# Side-chain chemistry of a minibinder against ribonuclease P protein

An arginine on a loop of the ribonuclease P protein component stands out at this binding site: it pairs with the starting binder's aspartates, hydrogen-bonds to its backbone and lies against a methionine. Nearby, a target helix and several strands form a hydrophobic patch.

Target sequence: MFTKDNTLKKNWEFQKILAKKKQIVDKHLIIYFDESEDFKIGISMPKQFLNAVKRNHFKNQVRAILRKMNDITDSLKISCVLIARKTFFDLEFSIKEQEIRKIFERIKDGKTEKI

Starting minibinder, 76 residues: GNPLEERDKVFYTFSTFMDPVDELAAAGVSKAEFRRRMEAFIARALKENSGLPPHFVRDLESELQDLLRKILAKLQ

Co-folded model of the target and the binder:
């Protein structure tokens, strides 16, 4: 079950993931990822797009989506950074959920050639 | 600097890098023009982030160049 323990906390964890240069990029999201013992995620809503209230709101939406994806968060052994592109914010919640699930399914299946 | 703020700047740069990629692809520019325009974007991004510690700037450059290389490999 997705909890605070699934959250990246330290700067070196983010840097380690980025250094692997393994990513998926689509219209709405970018995800960097690395192999890990447990599912770990950092959620980035860049400040240049959003004020603090909206950043927290959209981060909470992503956390709510992840709490509904136990099949991913209980089994997928990655540390990742999920970065929102500006077209992500105004998507309907159900579409955000579909987009996030699609990215994780691609990682799970090893289908990462699309940039 | 503040490590959290530095990280946010890097992620903003990653997020916005794909905007010109989409625009230039839609415009149908040649591969050579695409490379030239994206190299210019990378140069500007590095200059805008020149206040970051040198290793962050090097890592940012390395990542953006790697993304460009992957995108170029998919163009004809």
């Amino acid at each position: 079950m997705f909890t605070k323990d699934n959250t990246l906390k330290k700067n070196w964890e983010f840097q380690k993931i980025l250094a692997k240069k393994k990513q998926i990029v689509d219209k709405h999201l970018i995800i960097y990822f690395d192999e890990s013992e447990d599912f770990k995620i950092g959620i980035s809503m860049p400040k240049q797009f959003l004020n603090a209230v909206k950043r927290n709101h959209f981060k909470n939406q992503v956390r709510a989506i992840l709490r509904k994806m136990n099949d991913i968060t209980d089994s997928l052994k990655i540390s990742c950074v999920l970065i929102a592109r500006k077209t992500f914010f105004d998507l309907e919640f159900s579409i955000k959920e579909q987009e996030i699930r699609k990215i994780f399914e691609r990682i799970k299946d090893g289908k990462t050639e699309k940039i | 600097g503040n490590p959290l703020e530095e990280r946010d700047k890097v992620f903003y740069t990653f997020s916005t890098f794909m905007d010109p990629v989409d625009e230039l692809a839609a415009a149908g520019v040649s591969k050579a023009e695409f490379r030239r325009r994206m190299e210019a974007f990378i140069a500007r991004a590095l200059k805008e982030n020149s206040g970051l510690p040198p290793h962050f700037v090097r890592d940012l450059e390395s990542e953006l160049q790697d993304l460009l290389r992957k995108i170029l490999a998919k163009l004809q």

Every structure and binding effect described here is a computational prediction, not a measurement. The binder's helix 1 runs across the patch to that arginine, target Arg85, while helix 3 meets target Lys21, Gln23 and the C-terminal tail. Each round mutates the best design so far, the baseline, and is judged against it.

## Round 1: F11I

With F11I, the binder's predicted hold on the target loosens sharply. Binder Phe11, on helix 1, sits among target Phe14, Leu18, Ser44, Val81 and Ile83, and the isoleucine variant cannot be placed reliably. Isoleucine is also hydrophobic, but it is shorter and branched near the backbone, so it probably cannot fill the space the ring occupies. Phe11 stays.

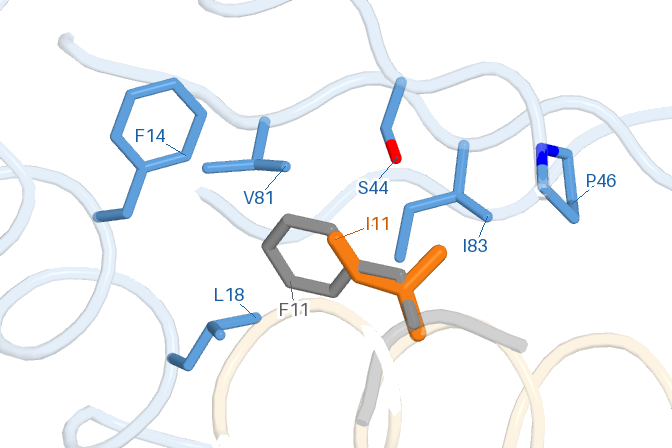
F11I, with the old side chain in gray, the new one in orange, and target residues including Phe14, Leu18 and Ile83 in blue. In every panel, a dashed line is a polar contact in that particular model; some don't hold up in repeat predictions, and the text doesn't count them.

## Round 2: F11L and M18R

With F11L and M18R, computed binding comes out far weaker than for the baseline, and no dependable bound structure emerges. Leucine removes the ring from the hydrophobic patch. Further along helix 1, binder Met18 normally lies against target Val25 and Arg85, so an arginine there would bring like charges together. Either mutation could be responsible, and neither is kept.

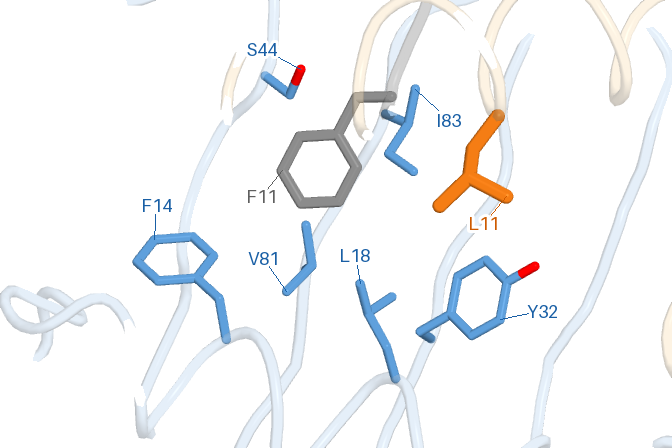
F11L overlaid on the earlier pose, among target Phe14, Leu18, Val81 and Ile83.

## Round 3: D19K and L67K

The D19K and L67K pair badly hurts predicted binding and is dropped. In the baseline, binder Asp19 on helix 1 forms salt bridges with target Arg85 and Lys86, while binder Leu67 on helix 3 rests on target Gln23 and Ile115. The variant has no trustworthy pose. Charge repulsion at one position and lost hydrophobic packing at the other are both plausible causes.

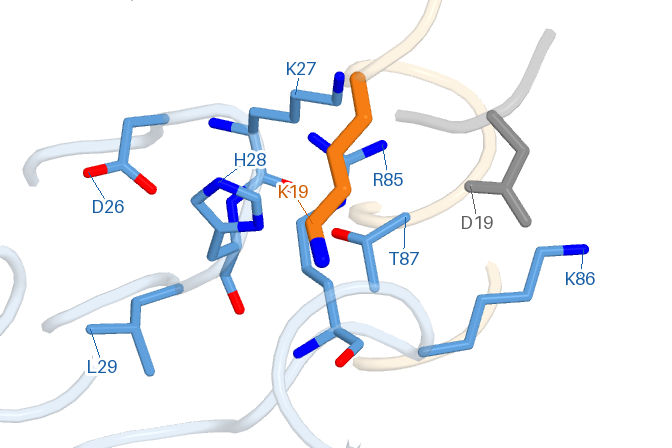
D19K superimposed on the earlier pose, near target Arg85 and Lys86.

## Round 4: T16G

With T16G in place, the target is predicted to be engaged far worse than by the baseline. Binder Thr16 leans on target Phe49, and the glycine variant finds no convincing placement. Glycine removes the side chain and also tends to destabilize helices, so the damage may extend to helix 1 itself. Thr16 remains.

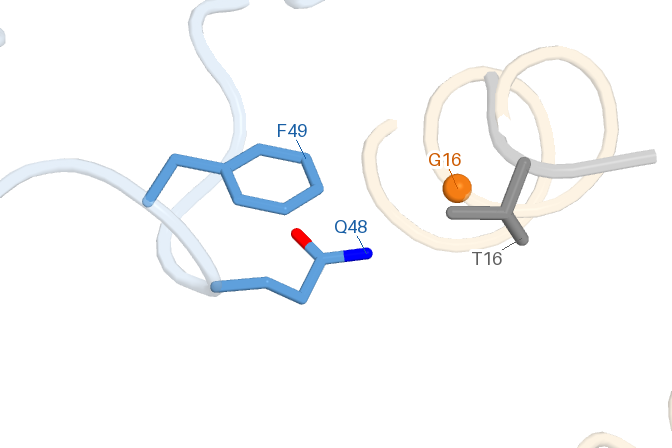
T16G beside target Gln48 and Phe49.

## Round 5: K74I

When K74I is modelled, the complex is strongly destabilized. Binder Lys74, near the end of helix 3, hydrogen-bonds to the backbone of target Glu113. An isoleucine side chain cannot do that, which may release the target's tail, though there is no reliable structure of the variant to check. The starting design remains the baseline.

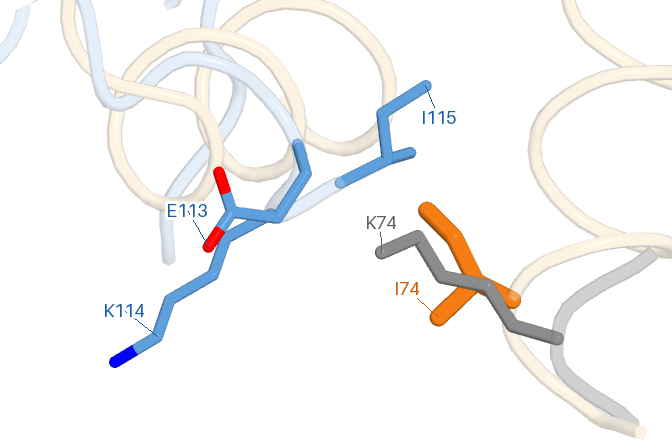
K74I laid over the earlier pose, with target Glu113, Lys114 and Ile115.

## Round 6: D59L

D59L yields a binder expected to grip the target more firmly than the baseline. Binder Asp59, on helix 3, has no lasting partner, whereas leucine settles against Gln15 and Leu18 of the target helix. The likely benefit is that an idle charge gives way to a side chain that covers nonpolar surface. Elsewhere, binder Asp8 gains a salt bridge to target Arg55, and binder Phe14 loses contact with target Tyr32. D59L is carried forward.

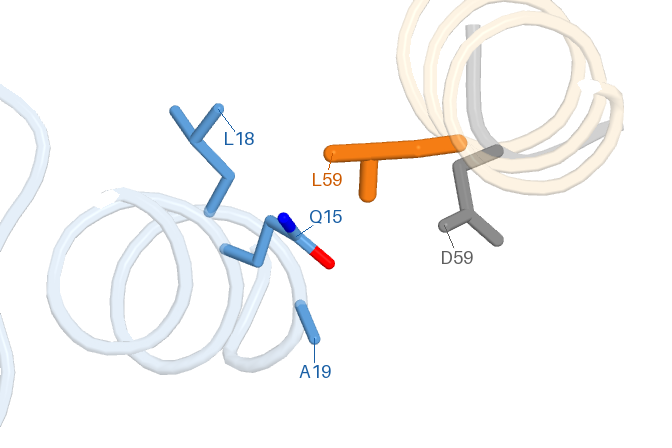
D59L next to target Gln15, Leu18 and Ala19.

## Round 7: E5D and D19E

With E5D and D19E, the modelled hold on the target loosens. Both helix 1 mutations preserve charge but alter reach. Binder Asp5 keeps the salt bridge to target Lys47 but loses the packing against it. Binder Glu19 still pairs with target Arg85 and touches Lys86, but the Lys86 salt bridge disappears, as does the hydrogen bond from binder Met18's backbone to Arg85. Length seems to matter in at least one of these acids, and both mutations are discarded.

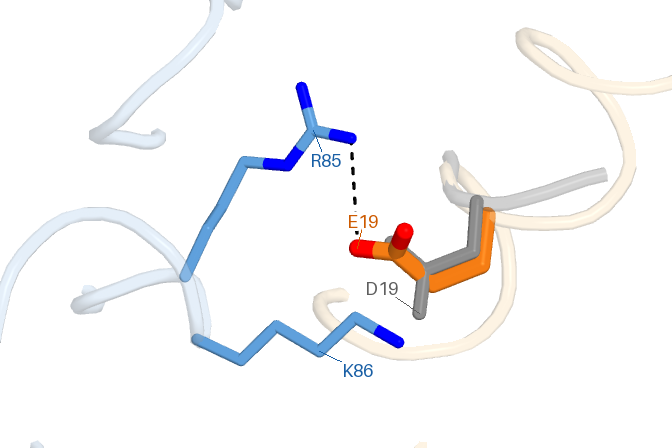
D19E with target Arg85 and Lys86.

## Round 8: D8E and K74Q

With D8E and K74Q, predicted binding comes out far stronger than for the baseline. On helix 1, binder Asp8 contacts target Pro46, Lys47 and Arg55; the longer glutamate exchanges these for a hydrogen bond to target Ser44. Binder Tyr12 also gains a hydrogen bond to target Gln48 while leaving Phe49, and binder Glu5 loses its salt bridge to target Lys47.

At the target's tail, binder Gln74 retains the hydrogen bond to the Glu113 backbone, adds one to the Ile115 backbone and lies against Lys114. Better-placed hydrogen bonds at either site could explain the gain, so neither mutation gets sole credit. Both join the baseline.

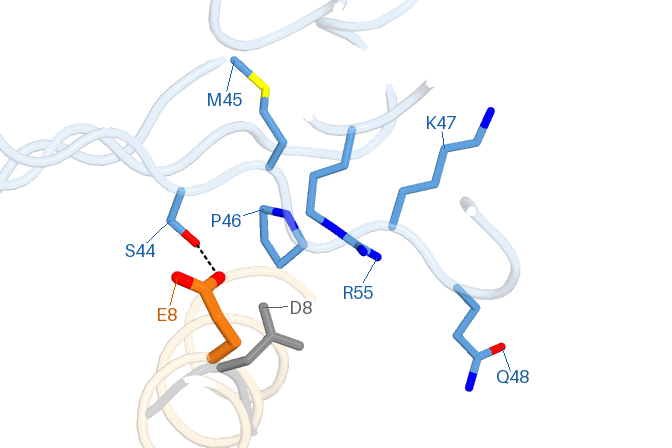
D8E among target Ser44, Pro46, Lys47 and Arg55.

## Round 9: E8T

The E8T mutation hurts computed binding. Binder Thr8 touches target Phe14 and Ser44, but the hydrogen bond to Ser44 now comes from its backbone. Its neighbours shift too: binder Phe11 trades target Ser44 for Tyr32, and binder Tyr12 leaves target Gln48 for Ser44. The short side chain may force helix 1 into a less favorable position. Glu8 is retained.

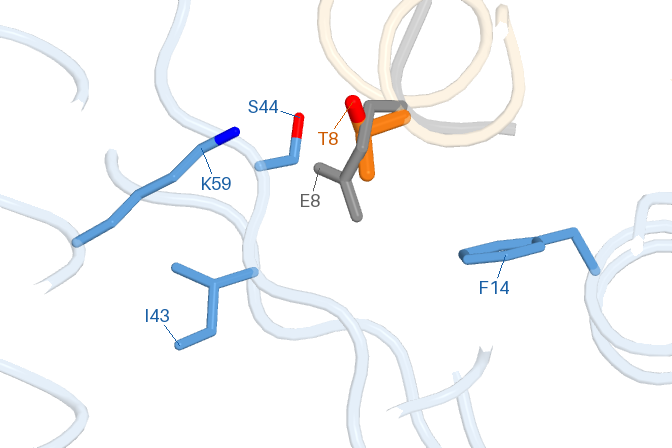
E8T with the old binder overlaid on the new pose, near target Phe14, Ile43 and Ser44.

## Round 10: L59F

With L59F in place, modelled engagement of the target is far worse than for the baseline. Either residue touches target Leu18, but with the ring present, binder Phe14 loses its own contact with Leu18. A new salt bridge from binder Asp66 to target Lys21 does not compensate. Crowding is a reasonable guess, although these modest contact changes hardly explain so large a drop. Leu59 stays.

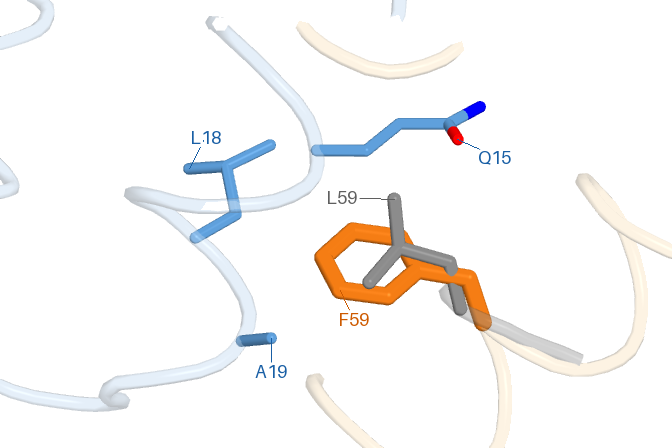
L59F alongside target Gln15, Leu18 and Ala19.

## Round 11: E8L

When E8L is modelled, the complex is severely destabilized, with no credible bound arrangement. Leucine's side chain cannot replace the hydrogen bond from binder Glu8 to target Ser44. Together with the threonine result, this suggests that the position needs both reach and a polar tip. The baseline keeps its glutamate.

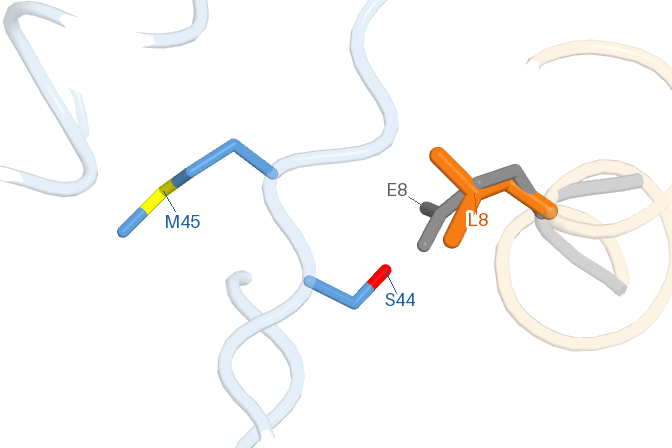
E8L placed on the earlier pose, by target Ser44 and Met45.

## Round 12: F14I

F14I yields a binder predicted to grip more firmly than the baseline. Binder Phe14, on helix 1, presses against target Leu18 and Tyr32, while isoleucine only grazes Leu18, Ile30 and Tyr32. Binder Glu63 now reaches target Leu18, and binder Met18 stops packing against target Arg85. The contacts offer no clear explanation, but a smaller side chain might let the helices settle more comfortably. Ile14 is adopted.

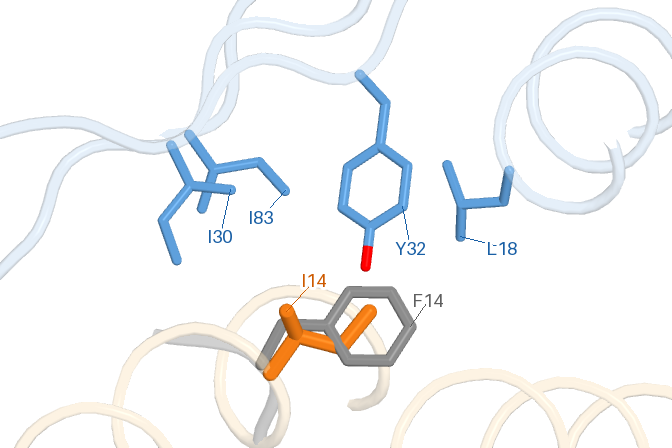
F14I facing target Leu18, Ile30, Tyr32 and Ile83.

## Round 13: E63V

With E63V, the computed hold on the target tightens. Binder Glu63, on helix 3, touches target Leu18 and forms a salt bridge with Lys21. Valine gives up the bridge and nestles among Leu18, Lys21 and Tyr32. Packing also develops from binder Arg7, Ile14 and Leu59 to target Asn11, Leu18 and Ala19, respectively.

A lysine has a long hydrocarbon stem, and beside a leucine and a tyrosine it apparently makes a better home for valine than for a carboxylate that must shed water. Val63 enters the baseline.

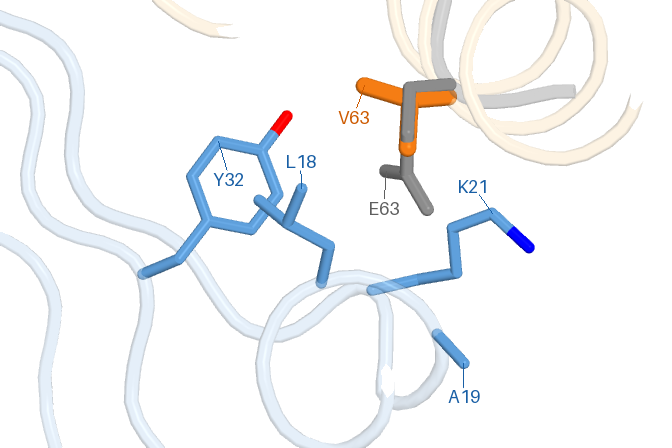
E63V amid target Leu18, Lys21 and Tyr32.

## Round 14: A25K and F56I

The A25K and F56I pair is roughly neutral for predicted binding. On helix 1, binder Ala25 has no persistent contact, and lysine merely brushes target Ile115. On helix 3, binder Phe56 covers target Asn11 and Gln15, while isoleucine keeps only Gln15. Binder Glu8 gains a salt bridge to target Arg55 as binder Arg7 loses packing with Asn11. These effects may be small or may cancel; neither mutation is kept.

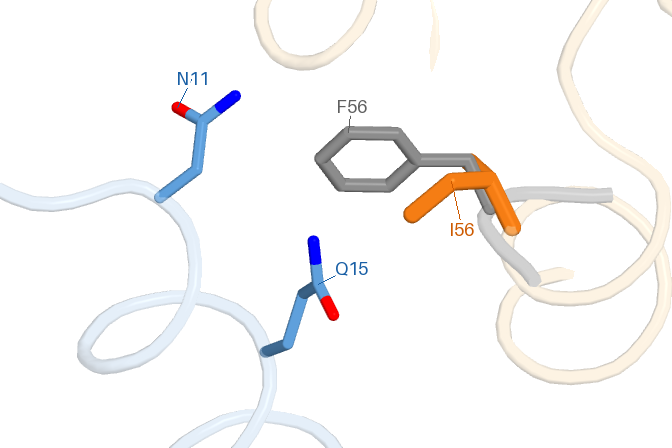
F56I near target Asn11 and Gln15.

## Round 15: I71V

With I71V in place, the target is expected to be engaged about as well as by the baseline. Both side chains on helix 3 meet target Ile115, so isoleucine's extra carbon seems to add little. Ile71 stays.

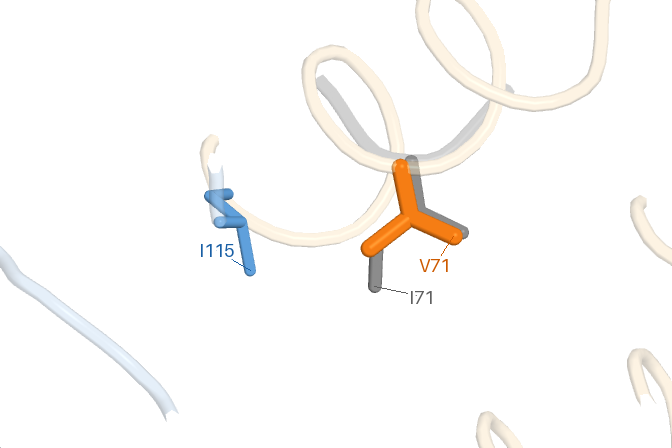
I71V beside target Ile115.

## Round 16: P3S

When P3S is modelled, the complex is essentially unaffected. This residue at the start of binder helix 1 hydrogen-bonds to target Asn11 through its backbone, which probably explains why proline and serine serve equally well. The baseline keeps Pro3.

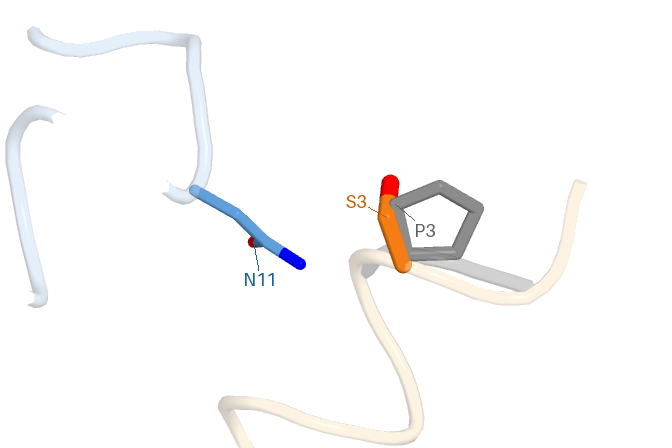
P3S next to target Asn11.

## Round 17: S62H

S62H yields a binder whose predicted grip is about as firm as the baseline's. Binder Ser62, on helix 3, hydrogen-bonds to target Lys21, whereas histidine makes only glancing contact. The bond appears to be worth little, perhaps because water readily replaces it. Ser62 is left in place.

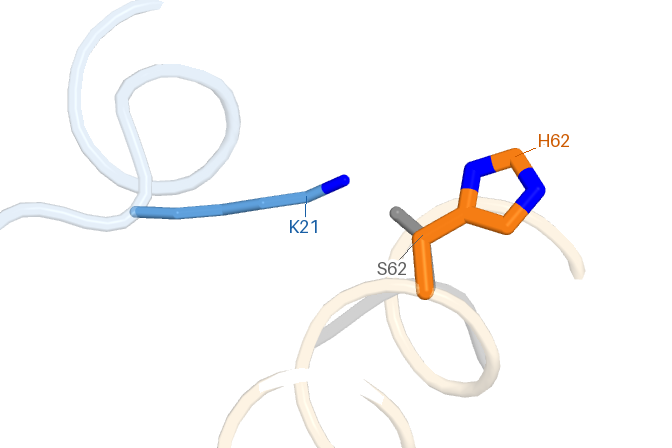
S62H with target Lys21.

## Round 18: I14F and M18E

With I14F and M18E, the modelled hold loosens drastically, and the binder has no well-defined pose. I14F replaces the isoleucine against target Leu18 with the ring that fares worse in round 12. M18E puts a charge where binder Met18 lies on target Val25 and Arg85. Glutamate might attract the arginine, but it is a poor cover for valine. The two effects cannot be separated, and both mutations are dropped.

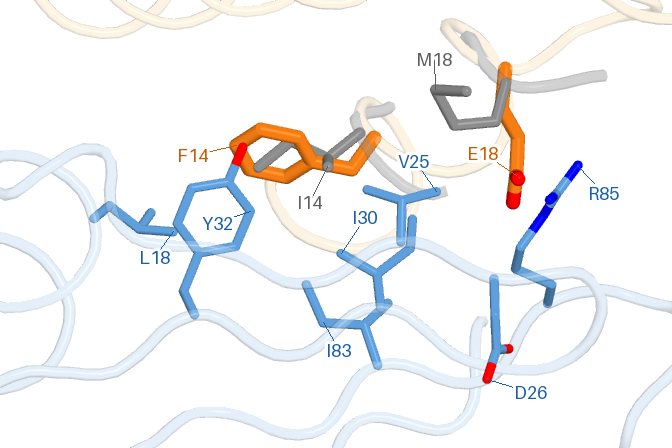
M18E and I14F overlaid on the earlier pose, with target Leu18, Val25, Tyr32 and Arg85.

## Round 19: R7V and V63Y

With R7V and V63Y, computed binding comes out weaker than for the baseline. On helix 1, binder Val7 still touches target Phe14 but lacks arginine's hydrogen bonds to target Asn11 and the Lys9 backbone. Binder Tyr63 keeps valine's partners and adds a hydrogen bond to target Gln23. Despite some new packing along helix 1, binder Phe11 loses target Ser44 and Ile83, and binder Ile14 loses target Leu18. Lost anchoring or added bulk could be displacing the binder. Neither mutation is retained.

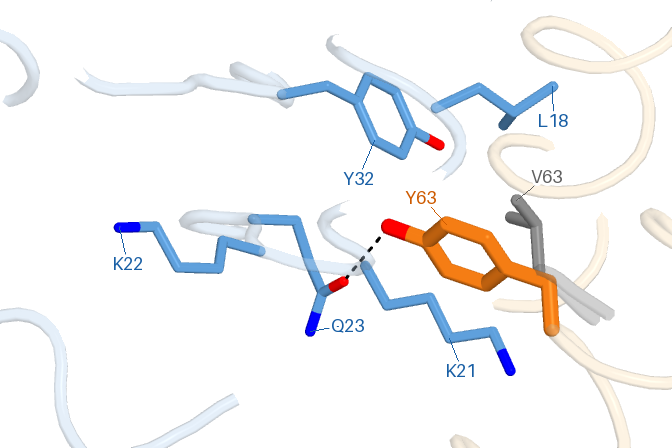
V63Y among target Leu18, Lys21, Gln23 and Tyr32.

## What this target wants from a binder

The best design is the round 13 baseline, carrying D8E, F14I, D59L, E63V and K74Q. Its predicted binding is far better than the starting design's, and its interface is modelled with confidence.

Final sequence: GNPLEEREKVFYTISTFMDPVDELAAAGVSKAEFRRRMEAFIARALKENSGLPPHFVRLLESVLQDLLRKILAQLQ

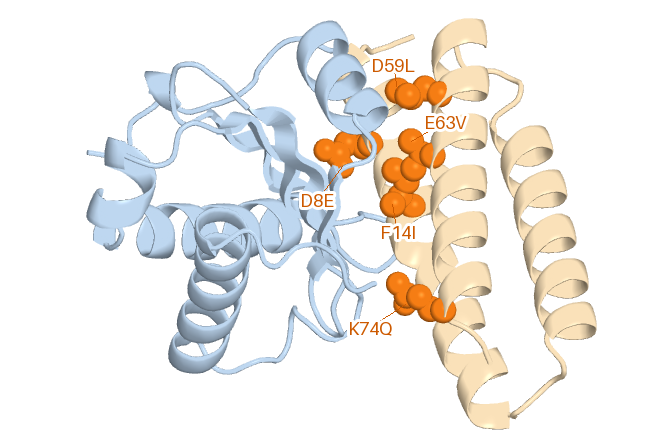
The whole final complex, with the target in pale blue, the binder in pale orange and side chains that differ from the start as orange spheres.

The predictions favor an aromatic ring at binder position 11, seated among target Phe14, Leu18, Val81 and Ile83. Around target Leu18 they prefer moderately sized aliphatic side chains: binder Ile14, Leu59 and Val63. Phenylalanine does worse at 14 and much worse at 59.

Around that core, the favored design uses binder Glu8 to reach target Ser44, and a hydrogen-bonding Gln74 by the target's tail. It also keeps binder Arg7 against target Asn11, Met18 over target Val25, and Asp19 paired with target Arg85, although the evidence for these three comes only from double mutations.

Binder positions 3, 62 and 71, and 25 and 56 together, tolerate the substitutions tried. The predictions argue against isoleucine at 11, glycine at 16, threonine or leucine at 8, and isoleucine at 74. More tentatively, they disfavor a charge at 18 or 67 and a positive residue facing the target's Arg85 and Lys86.